# Substitutions in a nanobody against a glutaredoxin domain

The target, from a bacterial glutaredoxin domain-containing protein: MPPIDVLILTQDYCGFCEEARAVFQRLTREFPLSIAILDINSPEGQELAARGGVLFPPGVFIGGEPFCYGRPSEQKIRREMERRLSRSP

The starting nanobody: QVQLVESGGGLVQPGGSLRLSCAASGFFFFVHHMNWVRQPPGKGLEWVSDIDPKNGKTTYADSVEGRFTIIRDNDKKMVYLQMTSLKTEDTAVYYCARGAYTIYYGRTTFVLSYEGQGTQVTVSS

The site is largely hydrophobic, with acidic residues scattered through it. In the binder's CDR1 loop, F28, F30 and V31 cover a patch that includes target L7, A36, L38, L48 and F61. In CDR3, residues 102 to 105 lie against target P3 and the stretch from T28 to L33, where a helix gives way to a strand. Binder R98 forms a salt bridge with target D5.

Residues are numbered sequentially along each chain, not by an antibody scheme. All structures and binding effects here come from computed models of the complex, and none is measured.

1. What does I103->L do in CDR3? It is predicted to diminish binding. I103 rests against target T28 and shares a backbone hydrogen bond with target L33, whereas the leucine variant cannot be placed reliably on the target. The cause is therefore unclear, and the parent sequence, meaning the best design so far, stays unchanged.

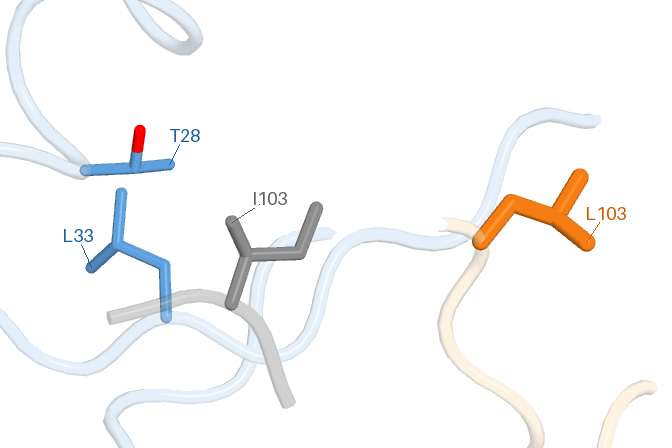
I103->L overlaid on the parent's pose near target T28 and L33, with the old side chain gray, the new one orange and target residues blue. Throughout, dashed lines are the polar contacts of just the one model drawn; the text goes by what most predictions agree on, which may be fewer bonds.

2. How does F28->L fare in CDR1? This substitution is computed to be unfavorable. F28 sits among target L7, L48, F61 and G64. The smaller leucine may cover that patch less well in this parent sequence, but its model is too uncertain to show it.

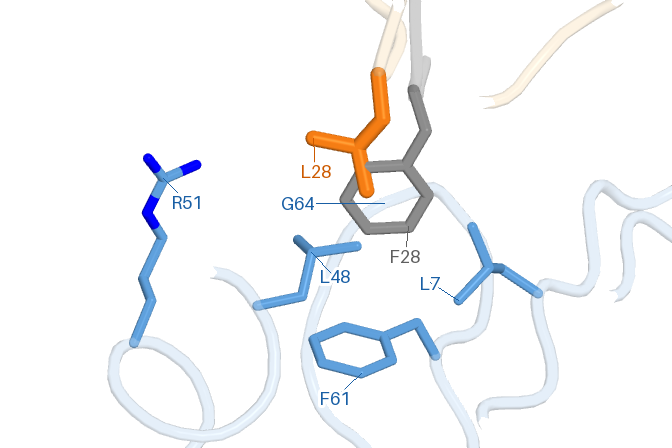
F28->L with target L7, L48, R51, F61 and G64.

3. What follows from S113->D, near the end of CDR3? It is predicted to boost binding and joins the parent sequence. Serine has no consistent partner, while aspartate lies against target P3, and neighboring binder Y114 gains a contact with target P2. The benefit probably comes from engaging the target's N-terminal prolines, since no new salt bridge appears.

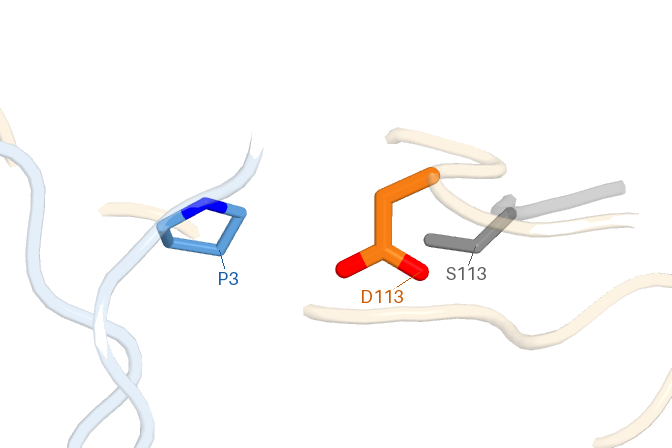
S113->D beside target P3.

4. What happens when F28->Y adds a hydroxyl to the ring? The result is computed to be strongly unfavorable, so F28 stays. Its packing against target L7, L48, F61 and G64 gives way to a model with no dependable binding arrangement. One plausible reason is the cost of burying a polar group in a nonpolar patch.

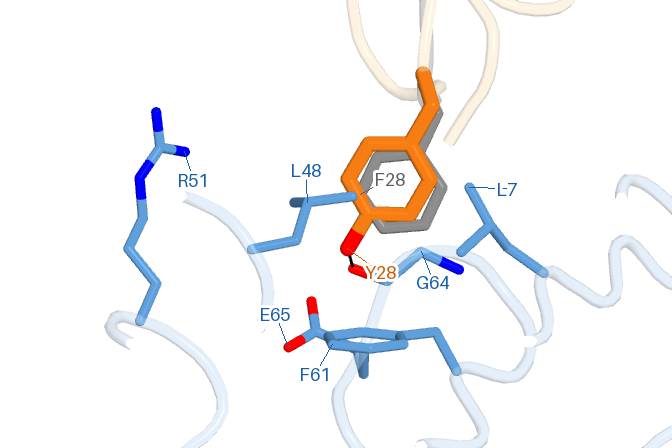
F28->Y with target L7, L48, R51, F61, G64 and E65.

5. What is the effect of Y104->G in CDR3? Predicted binding diminishes. The tyrosine lies across target E30, F31 and P32, and the glycine variant has no trustworthy placement. Glycine removes the ring and makes a backbone more flexible, and either change could be responsible.

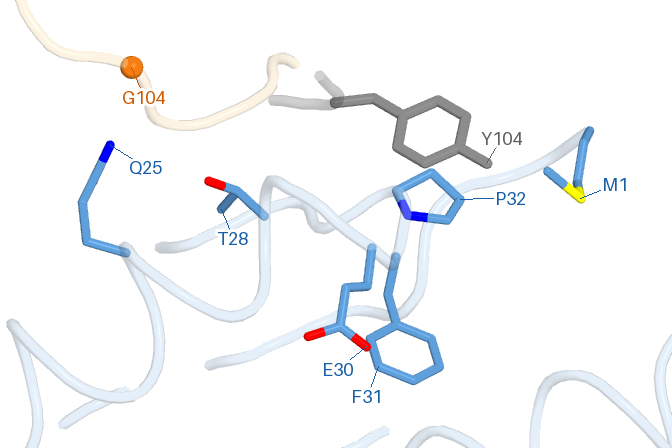
Y104->G overlaid on the parent's pose, with target M1, Q25, T28, E30, F31 and P32.

6. How does T102->V compare with the parent sequence? It is predicted to boost binding greatly and is carried forward. Both residues touch target P3 and P32. Valine has nearly the shape of threonine, with a methyl in place of the hydroxyl, so it probably makes a better chemical match to the nonpolar proline rings.

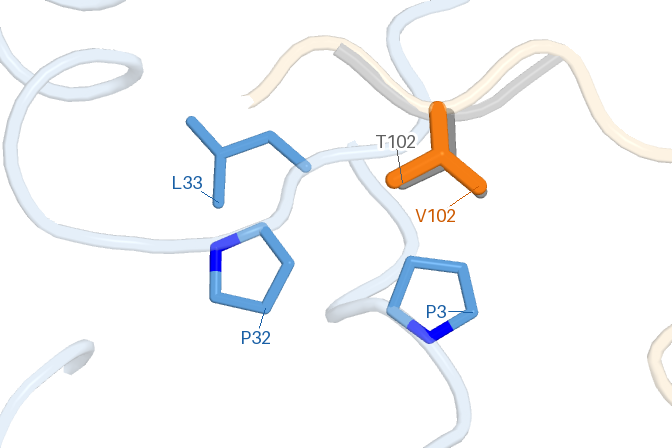
T102->V with target P3, P32 and L33.

7. What does a larger ring, F28->W, do? It is computed to be unfavorable. Tryptophan keeps target L7, F61 and G64, but loses L48 and reaches D5 and V6 instead. Trading a leucine contact for a partly charged surface may suit an aromatic side chain less well.

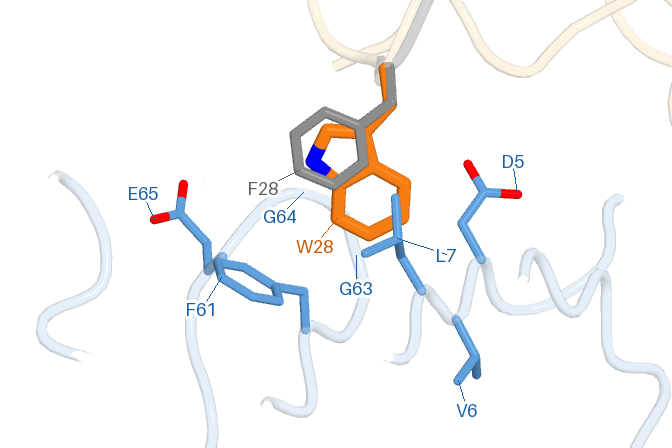
F28->W with target D5, V6, L7, F61 and G64 among the residues shown.

8. How does the complex respond to H32->F in CDR1? The substitution is computed to be favorable and enters the parent sequence. Histidine and phenylalanine both only graze target D5 and S34, so the contacts do not explain the gain. The less polar ring might help to support the binder's own loop.

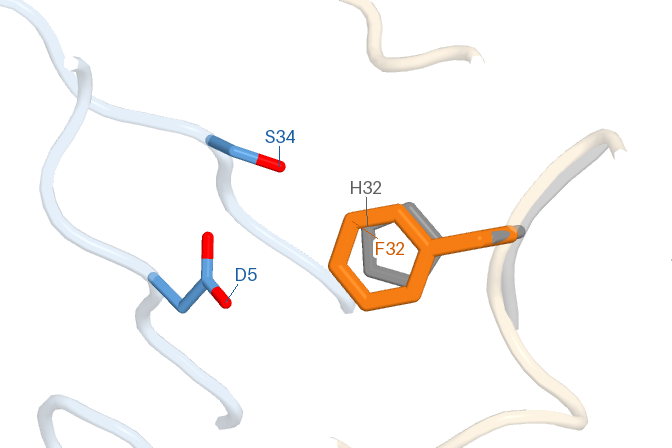
H32->F near target D5 and S34.

9. What does I103->L do in the updated parent sequence? Predicted binding is about the same, and I103 is retained. Leucine reproduces both the contact with target T28 and the backbone hydrogen bond to target L33. Set beside variant 1, this suggests that the cost of a substitution depends on the rest of the interface.

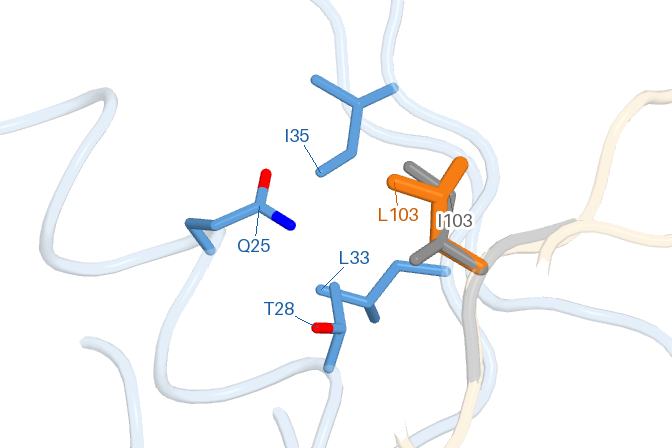
I103->L with target Q25, T28, L33 and I35.

10. What comes of Y101->T in CDR3? It is computed to be roughly neutral, and Y101 stays. Either side chain merely brushes target L33, S34 and I35, so the ring appears to contribute little directly to the interface.

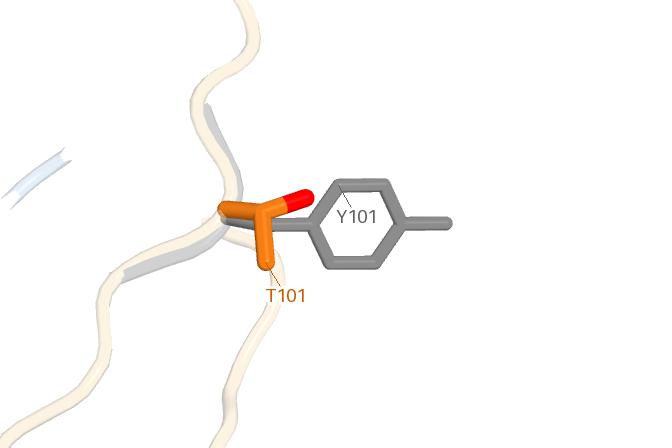
Y101->T, with no target residue near enough to be drawn.

11. How does F28->L fare on the current parent sequence? This time predicted binding hardly changes, and F28 is kept. Leucine holds target L7, L48 and G64 but loses F61, while binder F32 settles against target D5. The substitutions adopted since variant 2 may make the smaller side chain tolerable.

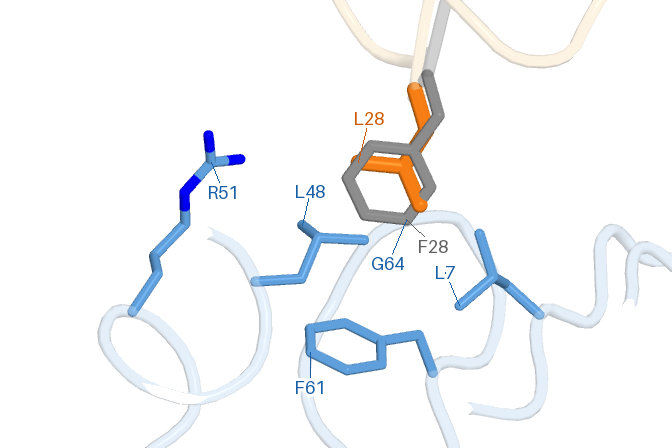
F28->L with target L7, L48, R51, F61 and G64.

12. What happens with V31->E in CDR1? It is predicted to diminish binding sharply. Valine rests on A36 in a target strand, while the glutamate variant yields no reliable complex. A longer, charged side chain is probably hard to accommodate on this small nonpolar spot.

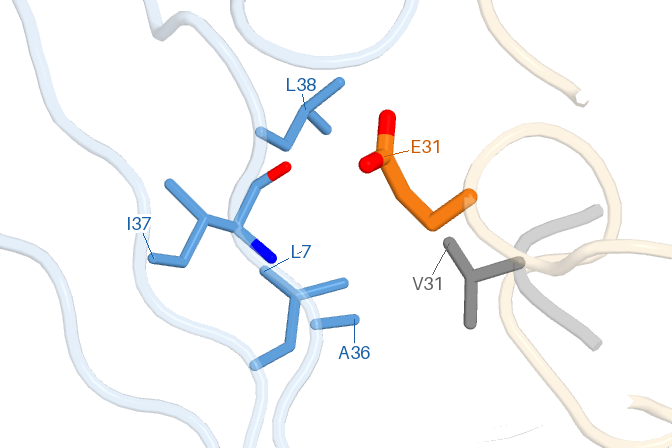
V31->E with target L7, A36, I37 and L38.

13. What is the result of F32->I? It is computed to be highly unfavorable. Phenylalanine lightly touches target D5 and S34, and isoleucine makes no lasting contact. So small a loss hardly accounts for the outcome, but together with variant 8 it suggests that a flat ring matters here as well as hydrophobicity.

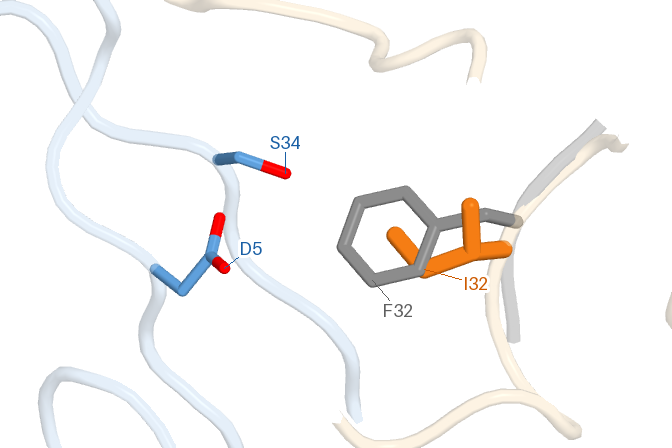
F32->I near target D5 and S34.

14. How does F30->R affect the design? Binding is predicted to diminish. Phenylalanine lies against target L38 and E44, whereas arginine keeps E44 and forms a salt bridge with it, but loses L38. The new charge pair apparently does not repay the lost hydrophobic packing.

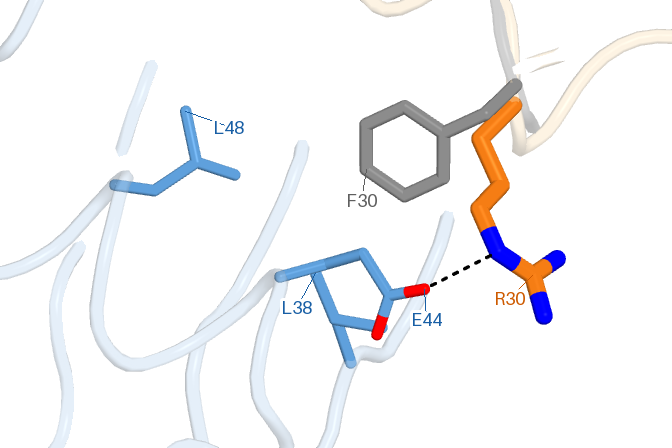
F30->R with target L38, E44 and L48.

15. What does removing a hydroxyl through Y104->F do? The computed effect is negligible, so Y104 remains. Phenylalanine still covers target E30, F31 and P32, giving up only M1. Read with variant 5, this points to the ring as the useful part of the residue.

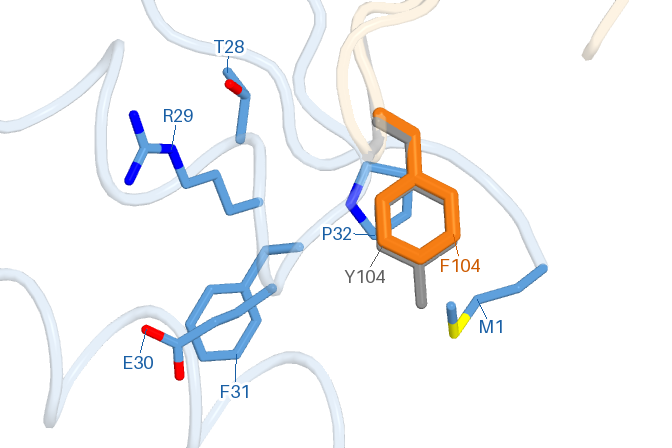
Y104->F with target M1, T28, R29, E30, F31 and P32.

16. Where does V31->Y leave the design? It is computed to be very unfavorable. Tyrosine keeps valine's contact with target A36 and adds a hydrogen bond to the backbone of target I35, so the contacts alone do not explain the drop. As with glutamate, the side chain may be too large or too polar for this position.

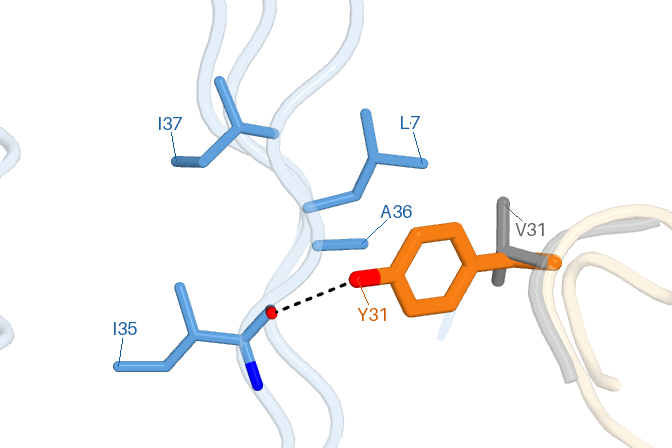
V31->Y with target L7, I35, A36 and I37.

17. What follows from Y105->R in CDR3? It is predicted to boost binding and becomes part of the parent sequence. The backbone hydrogen bond to target T28 persists, and tyrosine's contact with target R29 disappears. No new contact accounts for the gain, though longer-range attraction to acidic target residues is one possibility.

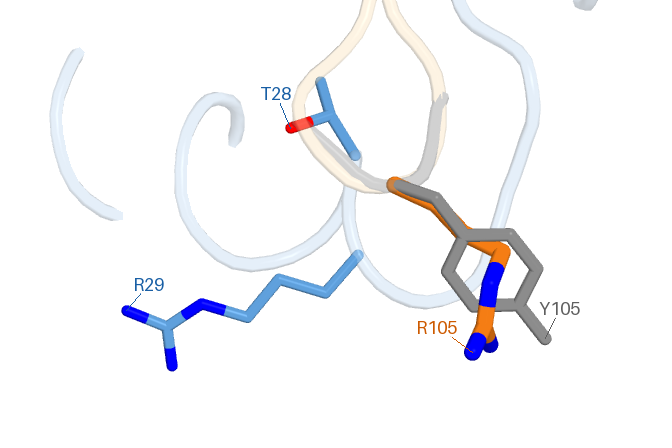
Y105->R beside target T28 and R29.

18. How does V102->F turn out? It is computed to be unfavorable, and V102 stays. Phenylalanine touches target P3 and P32 as valine does, and binder Y101 gains a backbone hydrogen bond to target S34. The contacts show no loss, but the bulky ring may fit the two prolines less comfortably.

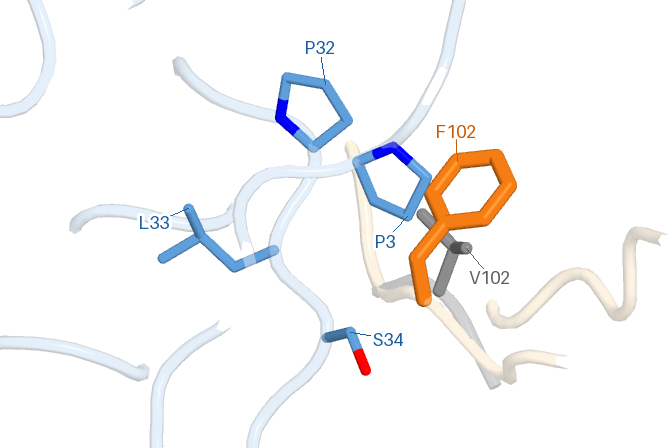
V102->F with target P3, P32, L33 and S34.

The best design overall carries H32->F, T102->V, Y105->R and S113->D: QVQLVESGGGLVQPGGSLRLSCAASGFFFFVFHMNWVRQPPGKGLEWVSDIDPKNGKTTYADSVEGRFTIIRDNDKKMVYLQMTSLKTEDTAVYYCARGAYVIYRGRTTFVLDYEGQGTQVTVSS

Its interface is modelled with confidence, and it is predicted to bind far better than the starting nanobody.

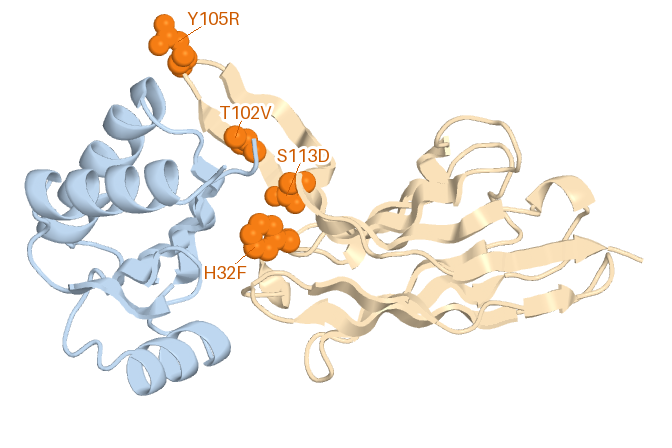
The whole final complex, with the target pale blue, the binder pale orange and the side chains that differ from the start as orange spheres.

Against this target, the predictions favor hydrophobic side chains of well-matched size. In CDR1, that means phenylalanine at 28 for target L7, L48, F61 and G64, phenylalanine at 30 for target L38, E44 and L48, and a compact valine at 31 for target A36. Phenylalanine is also preferred at 32, beside target D5, which keeps its salt bridge with binder R98.

In CDR3, they favor valine at 102 against target P3 and P32, and an aromatic ring at 104 over target E30 to P32. Binder I103 and R105 supply backbone hydrogen bonds to target L33 and T28, respectively, while binder D113 and Y114 meet the N-terminal prolines. Position 101 accepts tyrosine or threonine, but leucine at 28 or 103 is tolerated only in an improved parent sequence.

The models argue against tyrosine or tryptophan at 28, arginine at 30, large or charged residues at 31, isoleucine at 32, threonine or a bulky ring at 102, and glycine at 104. On this surface, an added hydrogen bond or salt bridge appears to count for less in predicted binding than a good nonpolar fit.